Target, a SpoIIAA-like protein from Gammaproteobacteria: MIKHQVTFREQGFFELTFIGEVTIDEVIRVYSSCFEHPDFRLGSSYLCDYRRGFPNVDLRDMETLASFAQKITQFATRKYRIAALAQNPLELEFFEIWRQFSVRIANEEFETFSDYEQAVKWLTQ

Starting design, an 84-residue minibinder: MKKILEKHRDKIKELVKSALPDPRISQKGALNSAIFVLKNFVAKDLGIDVNDLTEEEVKMIVDEVEEIQDEALEELGIPNEKNN

Structure prediction before any mutation:
């Protein structure tokens, strides 16, 4: 079974689907695989679908993710948009904390959604 | 420190109770994530960066969430994996 999947959607964003508990190294690996995709551009947008996945991360993992985010956004000509798709309240608190960190350290806009169509609308506006 | 932990206790328990029945989430995963969330709540109340919490403060936070999770598992009727 393929645990995590990357799809480029015709609306112009990468859809990253996570299944099961996910380490920060796995998240970074999935993002990094997008760099080799023929449709990849600096400032690409991402839908991160955690409806079947759960990020199991600690504070040191967040520092690793922050450094990664800063590195990949530092030369972007437009803000990097990430929509996190999640429904569990503990996940929503986790992603809100990440959103607060990310505005300080990376050239990105991050938002969390429980509805797929709303996430896509935000990413493509 | 104890006042800050008590302030957030009900919220953390609510979050843990929402996560423990979720088949995607292991008990260790719920614990780690709840610890992460409480660390950040505590740091915000103290007016410091979460990375500046002392080892003693972190231990108090971990112990608090472990207790909360033990209570949550009992209240939900979910077998505690550390008792297997």
């Amino acid at each position: 079974m393929i645990k995590h999947q990357v799809t480029f959607r015709e609306q112009g964003f990468f859809e990253l689907t996570f299944i099961g508990e996910v380490t920060i190294d796995e998240v970074i690996r999935v993002y990094s695989s997008c760099f080799e995709h023929p449709d990849f551009r600096l400032g690409s947008s991402y839908l991160c679908d955690y409806r079947r996945g759960f990020p199991n991360v600690d504070l040191r993992d967040m520092e690793t993710l922050a450094s990664f985010a800063q590195k990949i956004t530092q030369f972007a000509t437009r803000k990097y948009r990430i929509a996190a798709l999640a429904q569990n309240p503990l996940e929503l608190e986790f992603f809100e904390i990440w959103r607060q960190f990310s505005v300080r350290i990376a050239n990105e806009e991050f938002e969390t959604f429980s509805d797929y169509e709303q996430a896509v609308k935000w990413l493509t506006q | 420190m104890k006042k800050i932990l008590e302030k957030h206790r009900d919220k953390i328990k609510e979050l843990v109770k929402s996560a423990l029945p979720d088949p995607r989430i292991s008990q260790k995963g719920a614990l780690n994530s709840a610890i992460f969330v409480l660390k950040n709540f505590v740091a915000k109340d103290l007016g410091i960066d979460v990375n500046d919490l002392t080892e003693e403060e972190v231990k108090m936070i971990v112990d608090e969430v472990e207790e909360i999770q033990d209570e949550a598992l009992e209240e939900l009727g979910i077998p505690n994996e550390k008792n297997n």

The site on the target combined nonpolar helical residues (L59, M62, L90, F94, I97) and the loop residue F54 with polar groups, including E21, E63, N88, E91 and E93. The binder's first helix lay against target P89, L90 and E93, the following loop reached E21, R52 and F54, and the second helix crossed the nonpolar surface. A later binder loop approached target L59 and E63. All structures and binding effects described here were computed, and none was measured.

In the first round, the S18P/I25S/N51D variant was predicted to bind less avidly than the starting design, which served as the baseline. Proline at binder position 18, in the first helix, lost the backbone hydrogen bond to target N88. In the loops, S25 still touched target F54, but D51 replaced a hydrogen bond to target E63 with a close approach of like charges. The binder's salt bridges to E91 and E93 also disappeared. Any of these changes could have contributed.

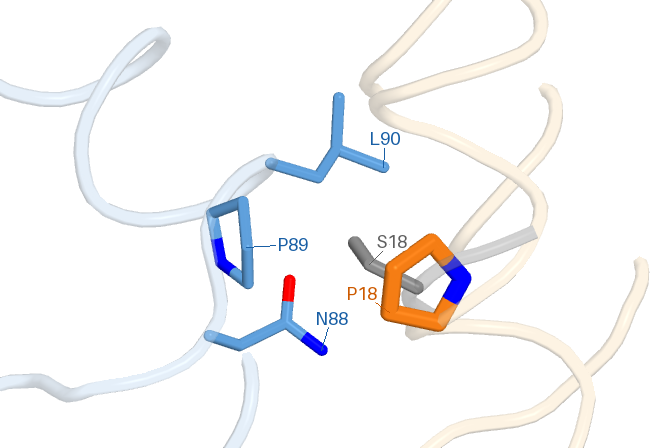
Binder substitution S18P near target N88, P89 and L90, with the old side chain gray, the new one orange and target residues blue. Throughout, dashed lines are the polar contacts of just the one model drawn; a bond that most other predictions lack is treated as absent in the text.

A19R/A30T/A34S brought a large predicted loss of affinity. Binder A19, in the first helix, had rested against target L90, which A30 and A34 of the second helix only grazed. The variant could not be placed reliably on the target. Larger, more polar groups may have been hard to fit around this leucine.

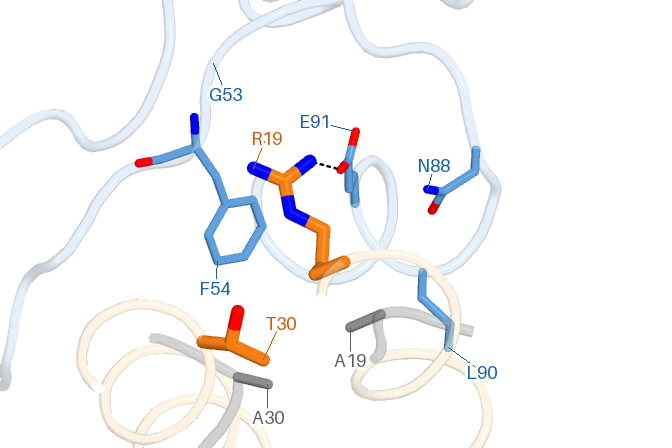
Binder substitutions A19R and A30T near target F54, N88 and L90.

With D22Q/S33V/V37Y, the modelled complex seemed much more loosely bound. The binder's loop residue 22 lost its hydrogen bond to target N88. On the second helix, V33 added target F94 to the serine's contacts with F54 and L90, while Y37 kept the valine's contacts with E93 and I97. The lost bond or the added bulk might have been responsible, but the round did not separate them.

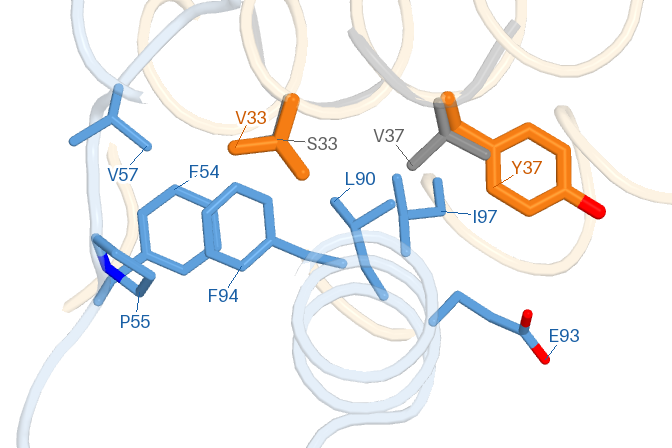
Binder substitutions S33V and V37Y near target F54, L90, E93 and I97.

According to the structural model, R24W/F41Y/N51F increased binding. In the binder's first loop, R24 had formed a salt bridge with target E91 and hydrogen bonds to the target backbone; W24 instead lay against I19 and R52. On the second helix, the hydroxyl of Y41 turned a marginal contact with target E93 into a hydrogen bond, although binder K11 lost its salt bridge to that glutamate. F51 exchanged a hydrogen bond to target E63 for packing against L59 and E63. Burying aromatic surface plausibly outweighed the lost polar bonds, though no substitution could be credited alone. All three were carried forward as the new baseline.

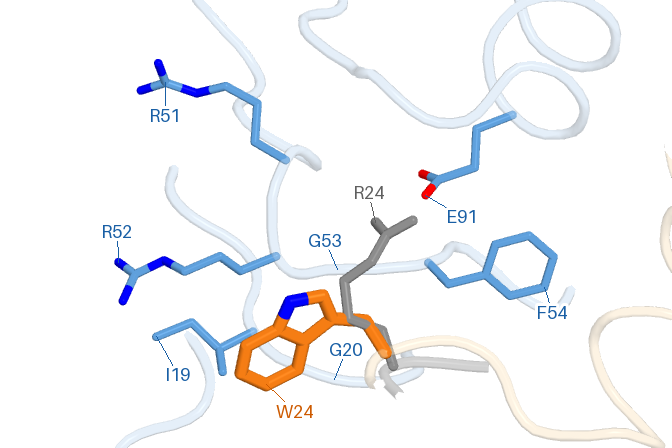
Binder substitution R24W near target I19, R52, G53 and E91.

The K39Q variant was likely to bind about as well as this baseline. Lysine and glutamine at this position on the binder's second helix both merely brushed target L59, so the charge appeared to matter little. K39 was retained.

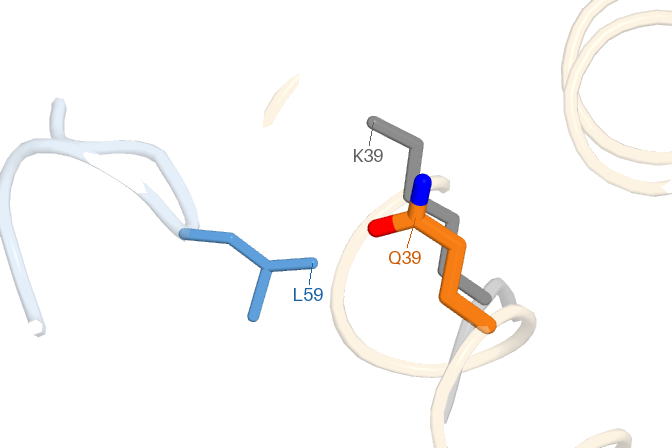
Binder substitution K39Q near target L59.

For L15K/V37I/V50P, the prediction was a loss of affinity. Binder K15, in the first helix, kept the leucine's contacts with target P89, L90 and E93, and P50 kept the valine's contact with L59. I37 reached further, adding target L90 and F94. However, binder S18 lost its backbone hydrogen bond to N88, and W24 slipped off I19. A charge beside L90 or a stiffened loop might have disturbed the fit.

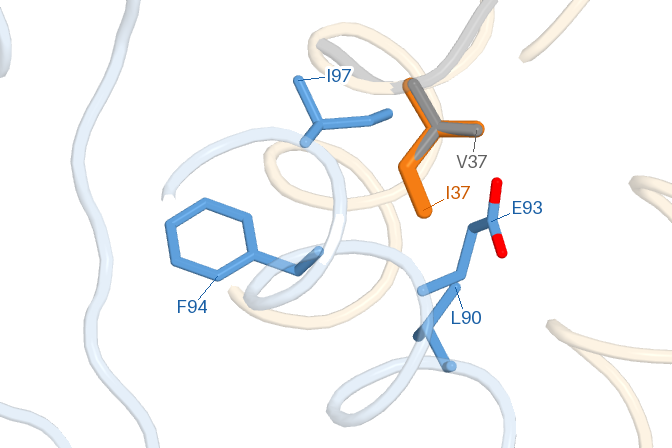
Binder substitution V37I near target L90, E93, F94 and I97.

With A19W, the computed complex seemed far more loosely bound, and no dependable binding arrangement emerged. Because this substitution stood alone, it implicated binder position 19 directly. The alanine methyl group had fitted against target L90, where there was probably no room for an indole ring.

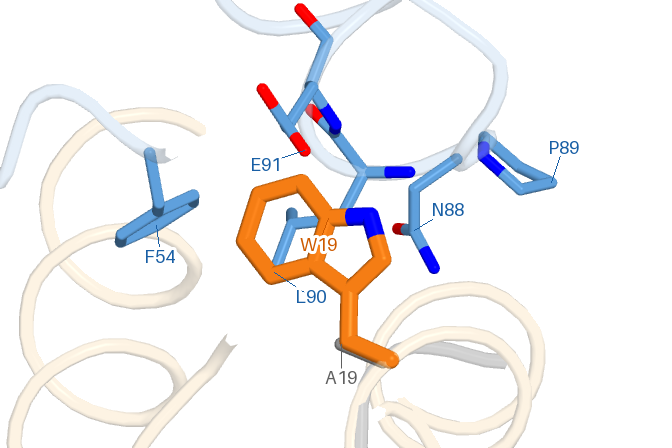
Binder substitution A19W, laid onto the baseline pose, near target F54, N88 and L90.

In the model, F51R decreased binding. The arginine in the binder's later loop kept contact with target L59 and formed a salt bridge with E63, but it also approached the positively charged R104. Elsewhere, binder D22 lost its hydrogen bond to N88. An exposed salt bridge competes with water, and beside a like charge it may have been a poor exchange for the aromatic ring.

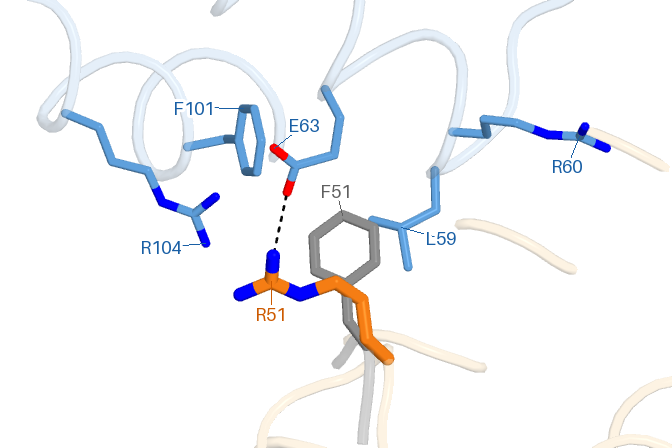
Binder substitution F51R near target L59, E63 and R104.

The F36W variant was expected to bind about as avidly as the baseline. Binder F36, on the second helix, lay among target L59, M62, F94 and I97. Tryptophan lost I97 but kept the others and hydrogen-bonded to the backbone of target V57 and D58, while binder V37 and Y41 lost some packing. The gains and losses apparently balanced, and F36 stayed.

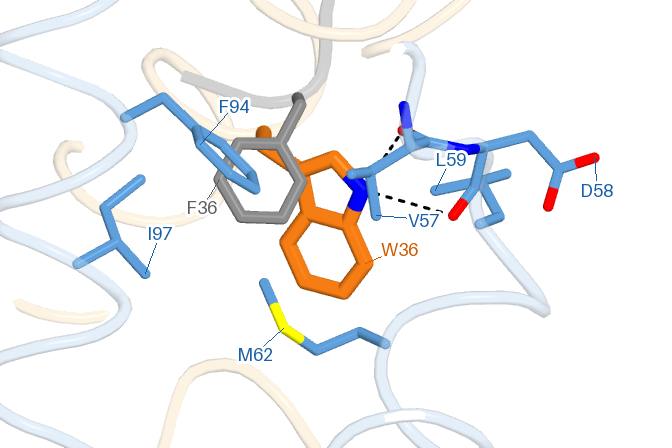
Binder substitution F36W near target V57, D58, L59, M62 and F94.

F36E likewise produced little change in predicted affinity. The binder's glutamate gave up target M62, F94 and I97, lying instead against D58 and L59 and hydrogen-bonding to the L59 backbone. The contacts did not readily explain why losing so much nonpolar packing was tolerated. The baseline was unchanged.

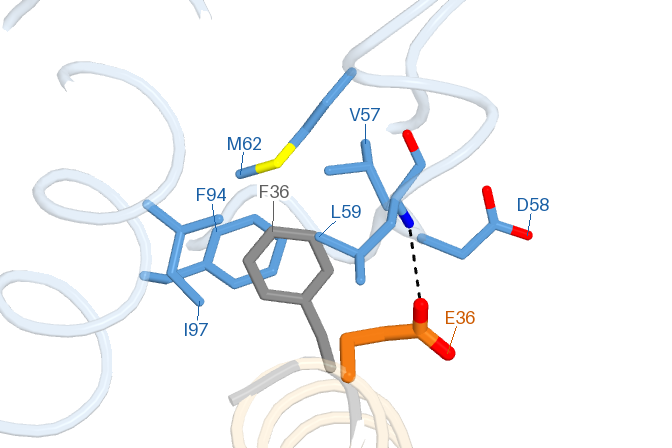
Binder substitution F36E near target D58, L59, M62 and F94.

With A19T, the modelled complex seemed more loosely bound. The threonine kept target L90, reached F54 and N88, and hydrogen-bonded to N88. Yet binder W24 lost its contact with target I19, and binder I25 its contact with N88. Even a small branched side chain appeared to gain local contacts by displacing the neighboring loop.

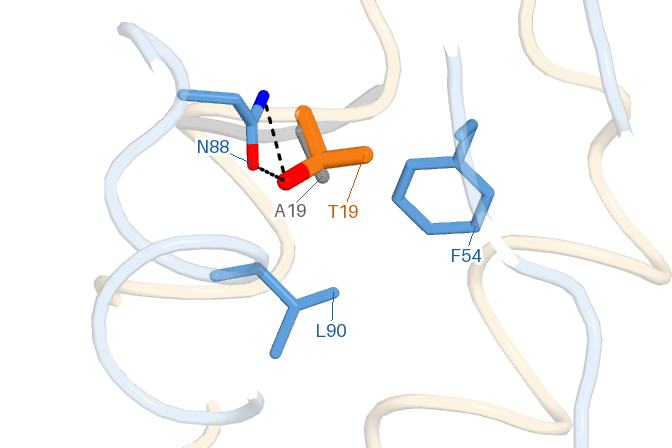
Binder substitution A19T near target F54, N88 and L90.

According to the model, V37L left binding essentially unaffected. The leucine on the binder's second helix kept target E93 and traded I97 for L90, and binder K11 regained its salt bridge with E93. One nonpolar contact seemed to serve as well as the other, and V37 was retained.

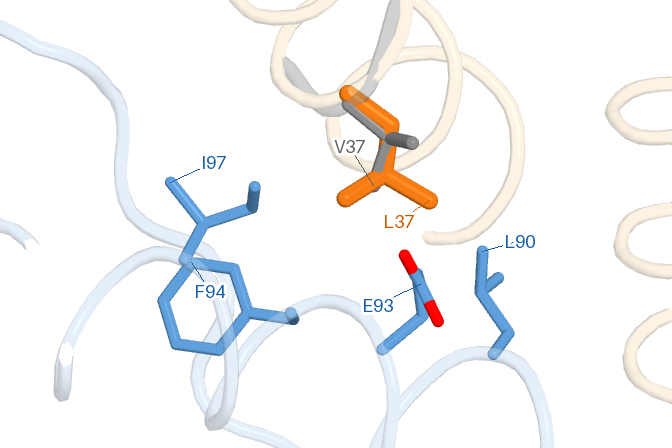
Binder substitution V37L near target L90, E93 and I97.

The F51Q variant was predicted to bind less avidly than the baseline. Glutamine made only glancing contact with target L59 and E63, and binder D22 again lost its hydrogen bond to N88. Since both a charged and a neutral polar residue had fallen short, the phenyl ring itself was probably useful here.

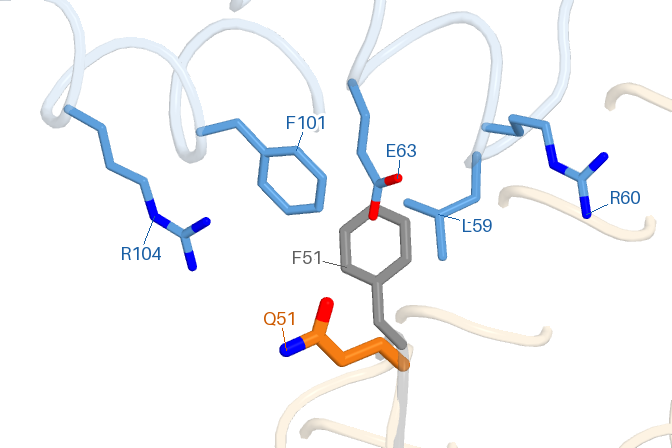
Binder substitution F51Q near target L59 and E63.

L15F had no appreciable effect on predicted affinity. Phenylalanine on the binder's first helix touched the same target residues as leucine, namely P89, L90 and E93. The larger side chain found no new partner, and L15 stayed.

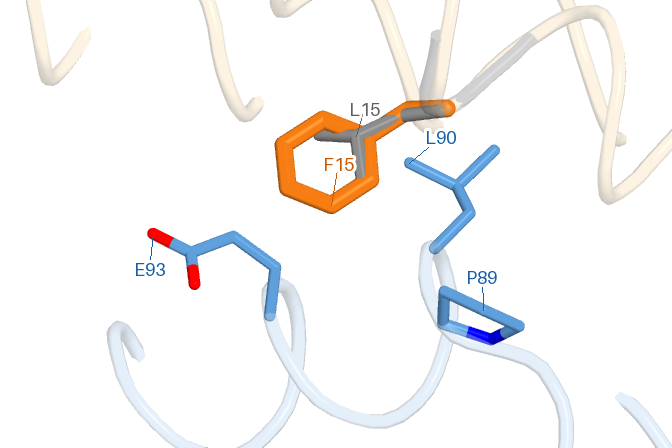
Binder substitution L15F near target P89, L90 and E93.

With A19L, the computed complex seemed much more loosely bound. Like threonine, leucine extended from target L90 to F54 and N88, and the binder's W24 and I25 lost the same contacts as before. The hydrogen bond from binder D22 to N88 also broke. Leucine suited L90 chemically, so size was the likelier problem.

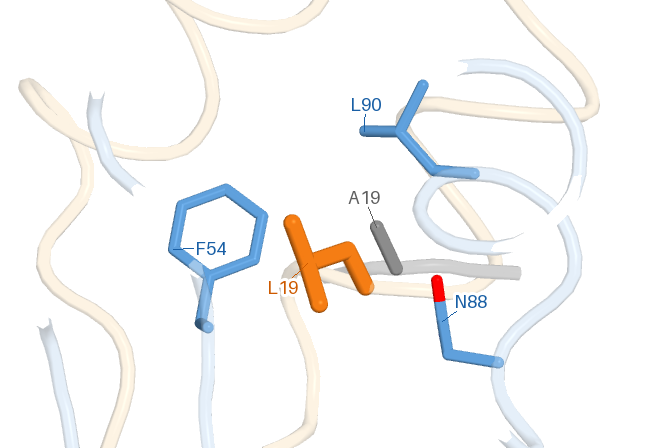
Binder substitution A19L near target F54, N88 and L90.

The model indicated that A19G/A30S/V50K decreased binding. Binder G19 lost the contact with target L90 and only grazed N88. S30 remained at the fringe of F54 and L90, and K50 still lay against L59. Removing the methyl group at position 19 may have left a gap or weakened the helix, but the other substitutions could also have contributed.

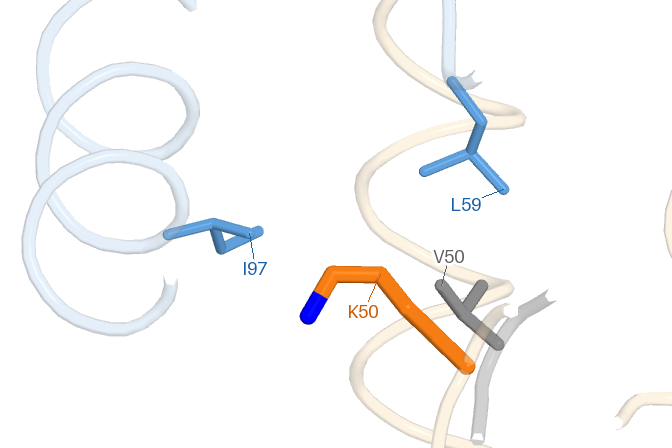
Binder substitution V50K near target L59 and I97.

The S33H variant was likely to bind about as well as the baseline. Histidine on the binder's second helix kept target F54 and L90, added P55 and F94, and hydrogen-bonded to the P55 backbone. Binder S26 meanwhile lost its backbone hydrogen bond to target E21, which may have offset these gains. The histidine was not adopted.

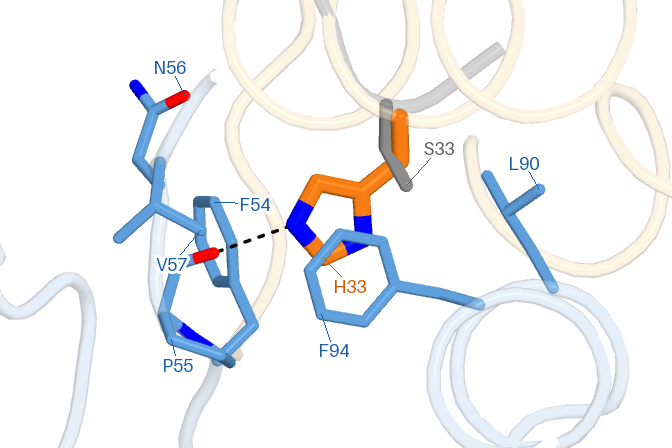
Binder substitution S33H near target F54, P55, L90 and F94.

S33G brought a predicted gain in affinity and was carried forward. The binder's serine had pressed against target F54 and L90, whereas glycine scarcely reached them, so the contacts alone did not explain the gain. Removing a hydroxyl from a nonpolar surface may have helped. Histidine, though also polar, had perhaps compensated through its added contacts.

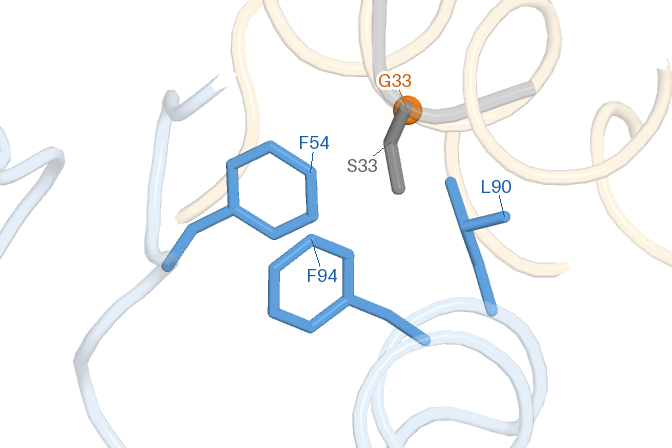
Binder substitution S33G near target F54, L90 and F94.

The best design overall carried R24W/S33G/F41Y/N51F. It was predicted to bind far better than the starting design, with a confidently modelled interface.

Final design: MKKILEKHRDKIKELVKSALPDPWISQKGALNGAIFVLKNYVAKDLGIDVFDLTEEEVKMIVDEVEEIQDEALEELGIPNEKNN

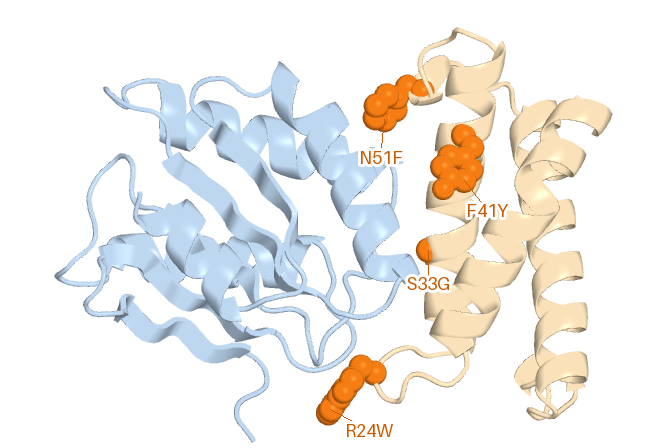
The final complex, with the target pale blue, the binder pale orange and side chains that differ from the start as orange spheres.

Taken together, the predictions favored close fit over additional contacts. The clearest preferences were at binder positions 19, 33 and 51: alanine against target L90, glycine facing F54 and L90, and phenylalanine against L59, E63 and, in the final model, F101. Binder W24 against target I19 and R52, and Y41 bonded to E93, were favored as part of a group. Hydrogen bonds from binder S18 and D22 to target N88, S26 to E21 and N32 to N56 completed the interface, and losing one to N88 repeatedly accompanied weaker predicted binding.

Binder positions 15 and 37 accepted a different nonpolar residue, position 39 accepted glutamine, and position 36 tolerated both tryptophan and glutamate despite its nonpolar surroundings. The changes the predictions most clearly disfavored were enlarging A19 and replacing F51 with a polar or charged residue, even when the replacement offered a new hydrogen bond or salt bridge.